# Antibody replacements against a DUF507 family protein

The target was a DUF507 family protein from Chloroflexota.

Target sequence: MPFYTVNLDPILEELDIPMIKSARIEVDRYIQEILGTIDADSETVWPLLHEKLQDPVWAEDFKKQLKAKWDARDWRKGLLS

Starting antibody Fv, numbered sequentially along each chain: VH: QVQLQESGPGLVAPSQSLSITCTVSGFSVSFSVVNWVRQPPGKGLEWLGMIWGFGKTAYNSALKSRLSISKDNSKSQVFLKMNSLHTDDTARYYCARSSDGSADYWGQGTTVTVSS VL: DIVLTQSPASLSASVGETVTITCRASGNVDDNLAWYQQKQGKSPQLLVYYADDLADGVPSRFSGSGSGTQYSLKINSLQPDDFGSYYCQHNYSGTITFGGGTKLEIK

A model of the two together, with the target as the first chain:
């Protein structure tokens, strides 16, 4: 479980991404794509993401990328996996 | 080792303010969500509010006008302030870390008695 | 706000019995539901999160189930250490609410 995503709830709310288990799993996948990490655990992902989010310019671009990935998702494929 | 410990005044008079400090170790308050929960004697758990790693707060709507949660990242401390105390605010007060939307580590709690 | 109603409010049972405690939500919480055990004089301890995931170190005789507005905690083969109070909790939509609790007493 990508437990670190609870720290992003204000961002998820802003982006209209539901705060449910299946969505958090997808969000973690997208975050790792944005960060360039591969199958990393929460202890690796969260400190890296947290540091990058301190930069307001990076943070705004991150939100745009995350929303775009979320809006383009294949729900049937994610649900059947 | 994740630990949380509450420190509060014990006894407080009605109409005064309550201040409780949660001191944590084994994790960073910059990275984590911390909750405040209370339990009156012989009664159930009541969520008071939380603070996210970036400092945003959320509160129990029934108590929001009297509550303030803040933190000091460098001291690993989270603070609860409650104004205009009533005797009904007598309770054990806990801080707890959230993981996956649930509170996985709890402090031992500190008892606050509001009595004239 | 979503209200969680637990039933029963209290329950007497013997060691070795199987019991089920229920939690009904006033609106859909989409499996954002946790269960806690609290022994008298102790802090709550997480048992179950996301409706049916066991927390680390929790014995497999505990199980959570349910979806939508109806959730249950089942305890198989009650042990002496299982007596105490049980609370459900939701964290849907950025706020948190606890159920009223269920007191499990030895018969």
């Amino acid at each position: 479980m990508p437990f670190y995503t609870v720290n992003l709830d204000p961002i998820l709310e802003e982006l209209d991404i539901p705060m449910i288990k299946s969505a958090r799993i997808e969000v973690d996948r997208y975050i790792q794509e944005i960060l360039g990490t591969i199958d990393a655990d929460s202890e690796t992902v969260w400190p890296l993401l947290h540091e990058k989010l301190q930069d307001p310019v990076w943070a705004e671009d991150f939100k745009k990328q995350l929303k775009a990935k979320w809006d383009a998702r294949d729900w049937r494929k994610g649900l059947l996996s | 080792q994740v630990q949380l410990q509450e420190s509060g005044p014990g006894l407080v008079a009605p109409s005064q303010s309550l201040s409780i400090t949660c001191t944590v170790s084994g994790f960073s308050v910059s990275f984590s969500v911390v909750n405040w929960v209370r339990q009156p004697p012989g009664k159930g758990l009541e969520w008071l509010g939380m603070i996210w790693g970036f400092g945003k707060t959320a509160y129990n709507s029934a108590l929001k006008s009297r509550l303030s949660i803040s933190k000091d990242n460098s001291k690993s401390q989270v603070f609860l302030k409650m104004n205009s105390l009533h005797t009904d605010d007598t309770a054990r007060y806990y801080c707890a870390r959230s993981s996956d939307g649930s509170a996985d580590y709890w402090g031992q709690g500190t008892t606050v008695t509001v009595s004239s | 706000d979503i209200v969680l109603t637990q039933s029963p409010a209290s329950l007497s049972a013997s060691v070795g019995e199987t019991v089920t405690i229920t939690c009904r939500a006033s609106g859909n919480v989409d499996d954002n539901l946790a269960w806690y055990q609290q022994k008298q004089g102790k802090s709550p301890q997480l048992l179950v999160y996301y409706a049916d995931d066991l927390a680390d170190g929790v014995p497999s005789r505990f199980s959570g189930s349910g979806s939508g507005t109806q959730y249950s905690l089942k305890i198989n083969s009650l042990q002496p250490d299982d007596f105490g109070s049980y609370y459900c909790q939701h964290n849907y939509s950025g706020t948190i609410t606890f159920g009223g609790g269920t007191k499990l007493e030895i018969k």

All structures and binding outcomes described here were computed, not measured.

## Heavy p.Ser30Arg and p.Phe31Tyr

The first mutant altered two CDR-H1 residues. Heavy Ser30 and Phe31 had made backbone hydrogen bonds to target His50 and Trp46, respectively, and Phe31 had rested against target Trp46, Pro47 and His50. Predicted binding was weaker, so the starting design remained the reference. The complex could not be modelled reliably, leaving the cause unresolved.

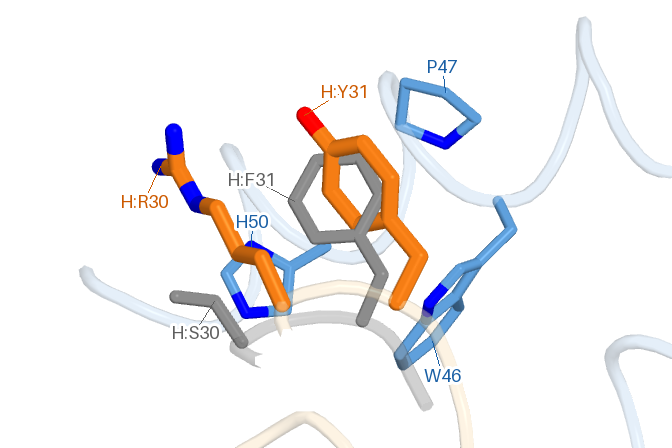
Heavy p.Ser30Arg and p.Phe31Tyr are shown with target Trp46, Pro47 and His50 (old side chains gray, new orange, target blue). In every panel, a dashed line is a polar contact in that particular model; the text goes by what most predictions agree on, which may be fewer bonds.

## Heavy p.Phe31Leu

Leucine alone replaced heavy Phe31 against target Trp46, Pro47 and His50. This mutant greatly outperformed the reference in silico and took its place. The same contacts and backbone hydrogen bond persisted, so they did not explain the gain; perhaps a smaller, more flexible hydrophobic group fitted better among the target's rings.

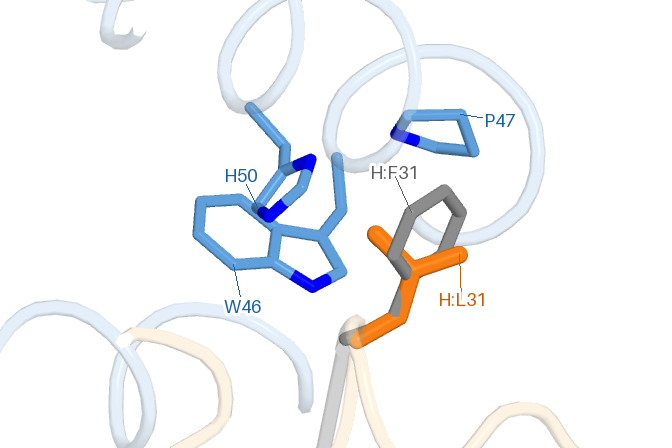
Heavy p.Phe31Leu appears beside target Trp46, Pro47 and His50.

## Heavy p.Leu31Ile and light p.Tyr50Ser

Heavy Leu31, on that same patch, became isoleucine, while serine replaced light Tyr50, which had lain against target Met1 and Lys21. The pair was computed to be highly unfavorable and was dropped. No dependable binding geometry emerged. Branching near the backbone, loss of the aromatic ring, or both might have been responsible.

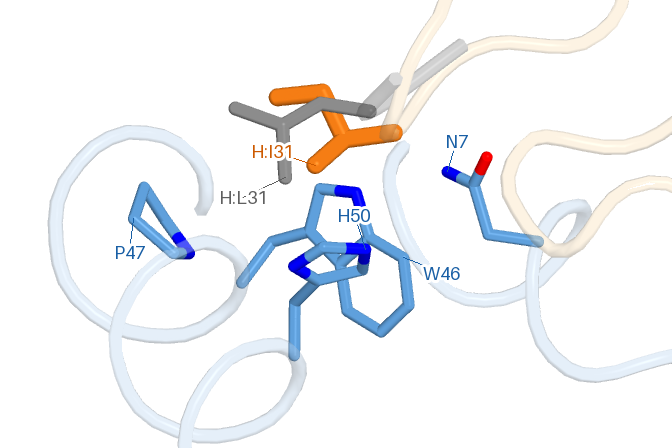
Heavy p.Leu31Ile is overlaid on the reference pose near target Trp46, Pro47 and His50.

## Heavy p.Trp52Ile

Heavy Trp52 in CDR-H2 had hydrogen-bonded to the backbone of target Val6 and covered target Asn7, Asp9 and Pro10. The isoleucine mutant was a far poorer predicted binder, and tryptophan stayed. Its placement on the target was uncertain, but isoleucine plausibly suffered from lacking both the indole's broad face and its hydrogen-bond donor.

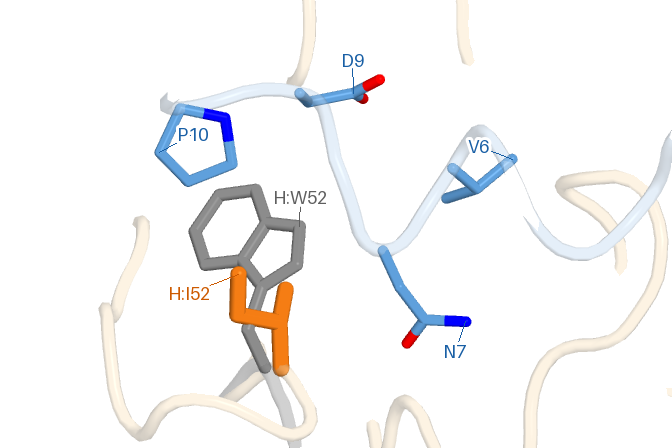
Heavy p.Trp52Ile is drawn with target Val6, Asn7, Asp9 and Pro10.

## Heavy p.Phe54Ser and p.Asp100Phe, light p.Tyr50Trp

Before these replacements, heavy Phe54 had contacted target Trp46, His50 and Leu53; heavy Asp100, target Phe3; and light Tyr50, target Met1 and Lys21. The mutant underperformed in silico and was set aside. In a shifted pose, heavy Phe100 still met Phe3 and light Trp50 added target Arg24, but heavy Ser54 held no lasting contact. Lost hydrophobic packing there may have outweighed any gains.

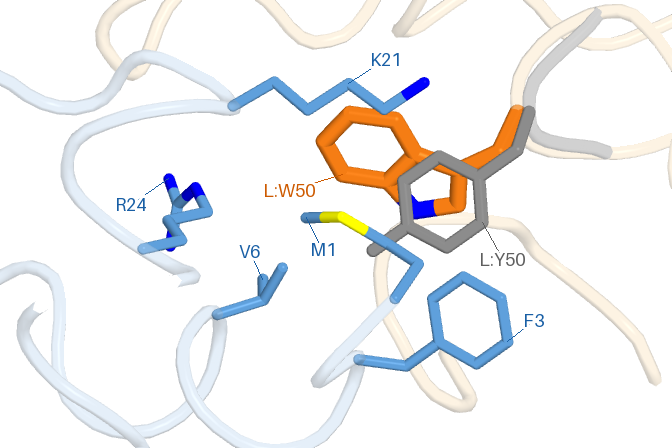
Light p.Tyr50Trp appears near target Met1, Lys21 and Arg24, with the reference overlaid on the new pose.

## Heavy p.Ser32Thr and p.Asp100Trp

Threonine replaced heavy Ser32, which had grazed target Asn7, and tryptophan replaced heavy Asp100 beside target Phe3. Predicted binding was much weaker, and neither was kept. Thr32 remained peripheral, while Trp100 spread over target Met1, Pro2 and Phe3. However, heavy Val33 lost its contacts with target Val6 and Asn7, suggesting that added bulk had disturbed neighboring packing.

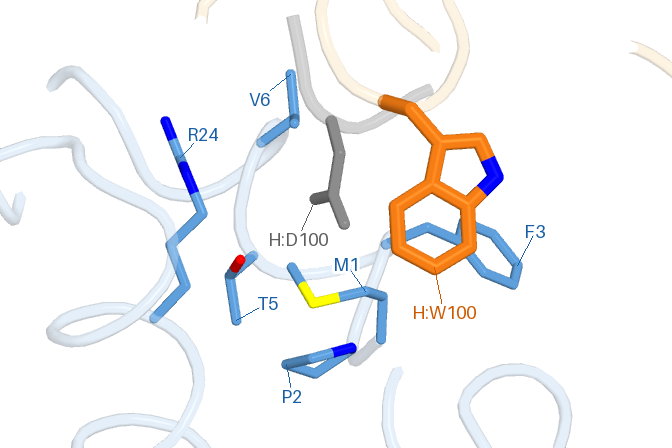
Heavy p.Asp100Trp is shown with target Met1, Pro2 and Phe3.

## Heavy p.Asp100Asn

This replacement removed the charge of heavy Asp100, next to target Phe3, with little change in shape. It was expected to reduce affinity, and the reference stood. Asn100 still met Phe3, but other contacts rearranged. Heavy Lys56 gained a salt bridge to target Glu13 and light Tyr92 reached target Ile20, whereas heavy Val33 left target Val6, and target Lys21 lost both light Tyr50 and its salt bridge to light Asp53. Those losses may have dominated.

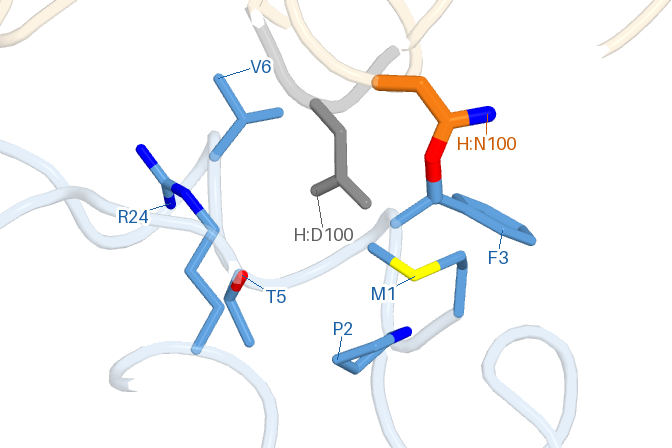
Heavy p.Asp100Asn appears with target Phe3, Val6 and Arg24.

## Heavy p.Gly101Pro

Proline replaced heavy Gly101, which had only brushed target Val6. The change was computed to be favorable and entered the reference. Pro101 made no persistent target contact, so the benefit may have come from its ring restricting CDR-H3 to a suitable shape.

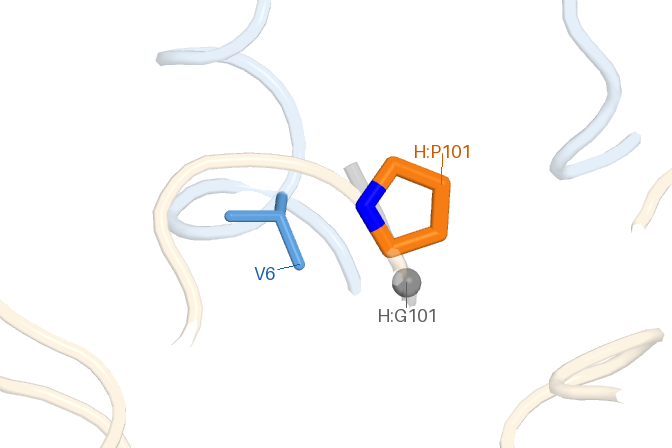
Heavy p.Gly101Pro is drawn with target Val6.

## Heavy p.Ser98Thr and p.Ser99Pro, light p.Asp53Glu

Heavy Ser98 had skimmed target Val6, and heavy Ser99 target Phe3, Tyr4 and Val6, while light Asp53 had paired with target Lys21. Replacing all three gave a poorer predicted binder, which was discarded. Light Glu53 preserved the salt bridge, but of the heavy pair's faint contacts only Pro99 with Phe3 remained. A second proline might have overconstrained the loop, although its effect was not isolated.

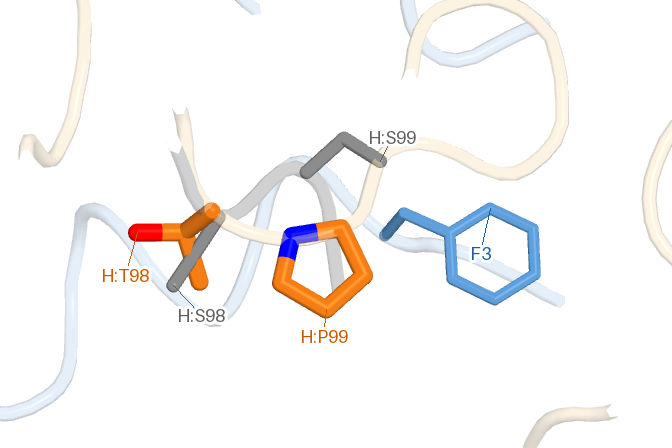
Heavy p.Ser98Thr and p.Ser99Pro appear with target Phe3.

## Light p.Ser93Thr

Light Ser93, in marginal contact with target Met19, became threonine. Predicted binding was essentially unchanged, and serine was retained. Thr93 did not engage the target consistently, so its extra methyl group probably had little to contribute.

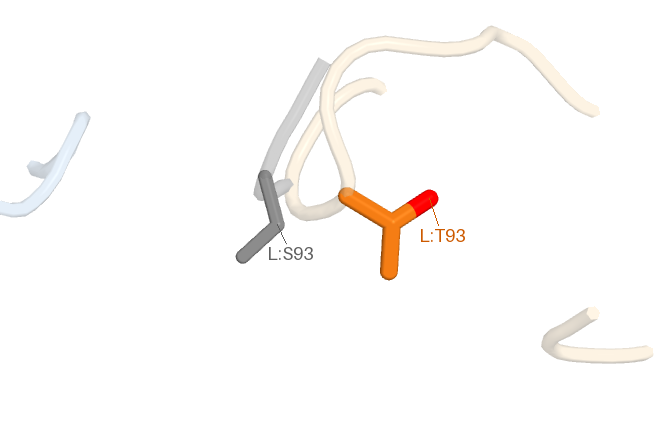
Light p.Ser93Thr is shown with no target residue near enough to draw.

## Light p.Tyr92Leu and p.Gly94Leu

Leucines replaced light Tyr92, which had leaned on target Ile20, and light Gly94, which had scarcely reached target Met19. The mutant outperformed in silico and became the reference. Leu92 had no stable partner, but Leu94 lay against target Asp9, Glu13 and Met19. Covering methionine and the acidic residues' carbon atoms may have helped, though neither replacement was tested alone.

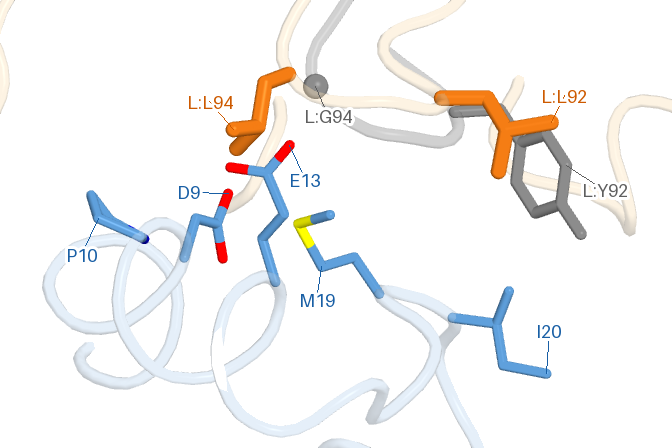
Light p.Tyr92Leu and p.Gly94Leu appear with target Asp9, Glu13, Met19 and Ile20.

## Heavy p.Trp52Tyr

Tyrosine replaced heavy Trp52, the hydrogen-bond partner of target Val6. Predicted binding weakened, so tryptophan remained. Tyr52 preserved packing with target Asn7, Asp9 and Pro10 but lost the bond. Beside isoleucine's larger penalty, this suggested that both aromatic surface and a well-placed donor mattered.

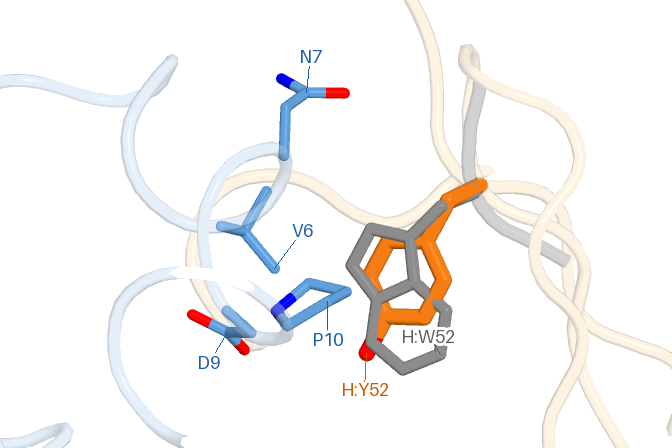
Heavy p.Trp52Tyr is shown beside target Val6, Asn7, Asp9 and Pro10.

## Heavy p.Ser99Arg and p.Asp100Asn, light p.Ile96Tyr

Heavy Ser99 had lightly touched target Phe3, Tyr4 and Val6, heavy Asp100 had rested on Phe3, and light Ile96 had lacked a regular target partner. Together, their replacements were expected to enhance affinity, and all were carried forward.

Heavy Arg99 and Asn100 both contacted Phe3, with Asn100 adding a hydrogen bond between the backbones. Light Tyr96 grazed target Val6 and Asp9, and heavy Pro101 settled against target Val6 and Arg24. Light Tyr49 left Phe3, and light Tyr50 lost a hydrogen bond to Arg24. Because Asn100 alone had been unfavorable, the apparently closer seating of CDR-H3 probably depended on its new surroundings.

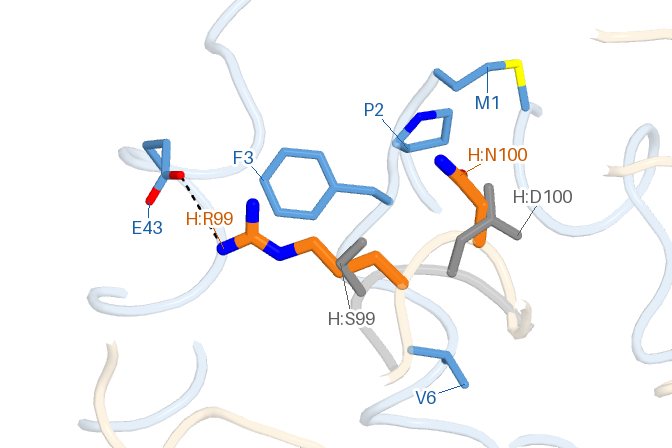
Heavy p.Ser99Arg and p.Asp100Asn are drawn with target Phe3, Val6 and Glu43.

## Heavy p.Leu31Met

Methionine replaced heavy Leu31 against target Trp46, Pro47 and His50. The change was computed to be about neutral, and leucine stayed. Met31 reproduced the packing and backbone hydrogen bond, consistent with a site accepting flexible hydrophobic side chains of similar size.

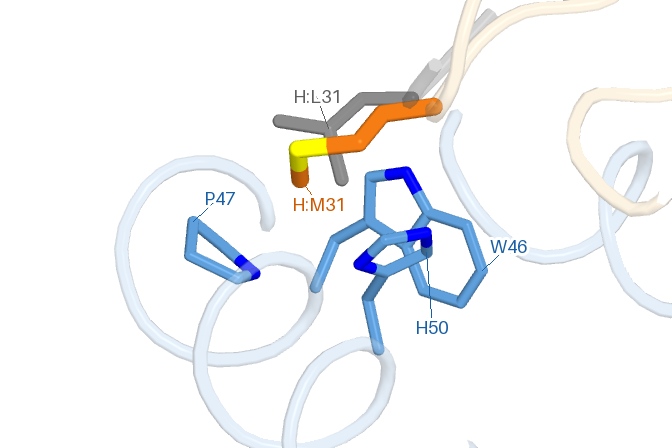
Heavy p.Leu31Met appears with target Trp46, Pro47 and His50.

## Heavy p.Trp52Met and p.Arg99Trp

Methionine replaced heavy Trp52 at target Val6, Asn7, Asp9 and Pro10, and tryptophan replaced heavy Arg99 at target Phe3. The mutant underperformed severely in silico and was rejected. Trp99 added target Ser42, Glu43 and Trp46, heavy Gly53 hydrogen-bonded to Asn7, and light Tyr49 regained Phe3. Yet Met52 kept only Pro10, heavy Asn100 lost its backbone bond, and heavy Pro101 left target Arg24. Given the earlier single replacements, removing Trp52 probably contributed.

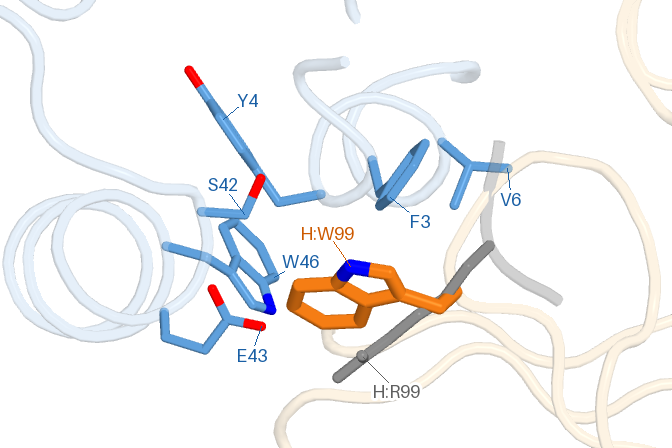
Heavy p.Arg99Trp is shown with target Phe3, Ser42, Glu43 and Trp46.

## Heavy p.Leu31Val and light p.Leu92Ile

Valine replaced heavy Leu31 at target Trp46, Pro47 and His50, and isoleucine replaced light Leu92, by then loosely touching target Met19 and Ile20. The result was a poorer predicted binder and was not adopted. Val31 no longer reached Pro47. Light Tyr50 regained its hydrogen bond to target Arg24, but heavy Pro101 left that residue and heavy Asn100 lost its backbone bond. Valine may have been too short, although the replacements were not separated.

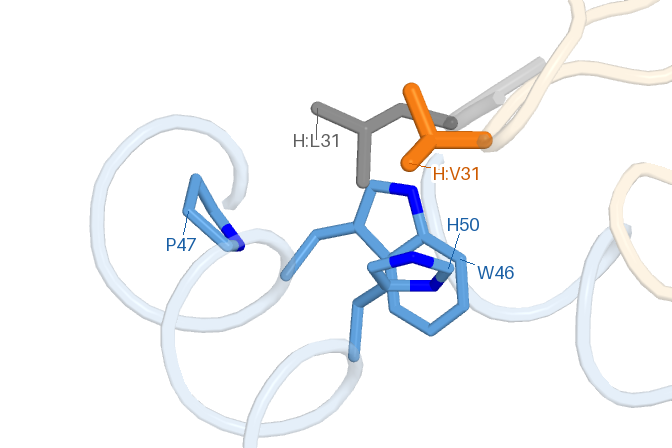
Heavy p.Leu31Val appears beside target Trp46, Pro47 and His50.

## What the predictions favored

The best design combined heavy p.Phe31Leu, p.Ser99Arg, p.Asp100Asn and p.Gly101Pro with light p.Tyr92Leu, p.Gly94Leu and p.Ile96Tyr. Its predicted binding was far stronger than the starting design's, and its interface was modelled with confidence.

Final sequence: VH: QVQLQESGPGLVAPSQSLSITCTVSGFSVSLSVVNWVRQPPGKGLEWLGMIWGFGKTAYNSALKSRLSISKDNSKSQVFLKMNSLHTDDTARYYCARSRNPSADYWGQGTTVTVSS VL: DIVLTQSPASLSASVGETVTITCRASGNVDDNLAWYQQKQGKSPQLLVYYADDLADGVPSRFSGSGSGTQYSLKINSLQPDDFGSYYCQHNLSLTYTFGGGTKLEIK

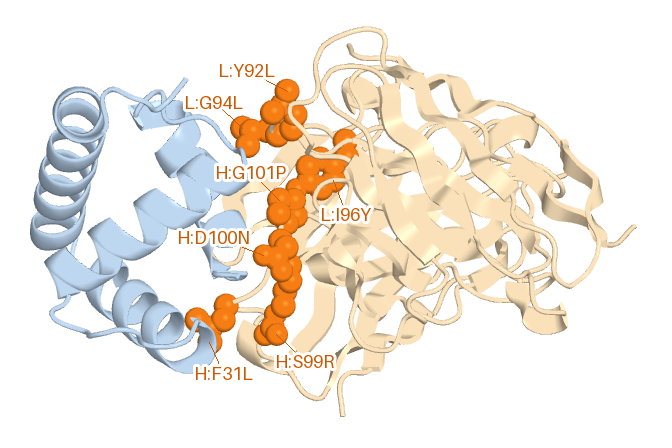
The final complex shows the target in pale blue, the binder in pale orange and the replaced side chains as orange spheres.

The predictions most clearly favored leucine or methionine at heavy 31, against target Trp46, Pro47 and His50, and tryptophan at heavy 52, bonded to the backbone of target Val6. They also favored proline at heavy 101. Support for heavy Arg99 and Asn100 at target Phe3, and for light Leu94 at target Met19, came only from combinations. Aromatic heavy Phe54 near target Leu53, and light Tyr50 and acidic Asp53 around target Lys21, rounded out the main contacts.

The models argued against replacing heavy Trp52 or keeping phenylalanine at heavy 31. Less directly, they disfavored β-branched residues at heavy 31, large aromatics at heavy 100, and serine in place of the rings at heavy 54 or light 50. Extra bulk was best avoided where its new contacts came at the expense of established packing and hydrogen bonds.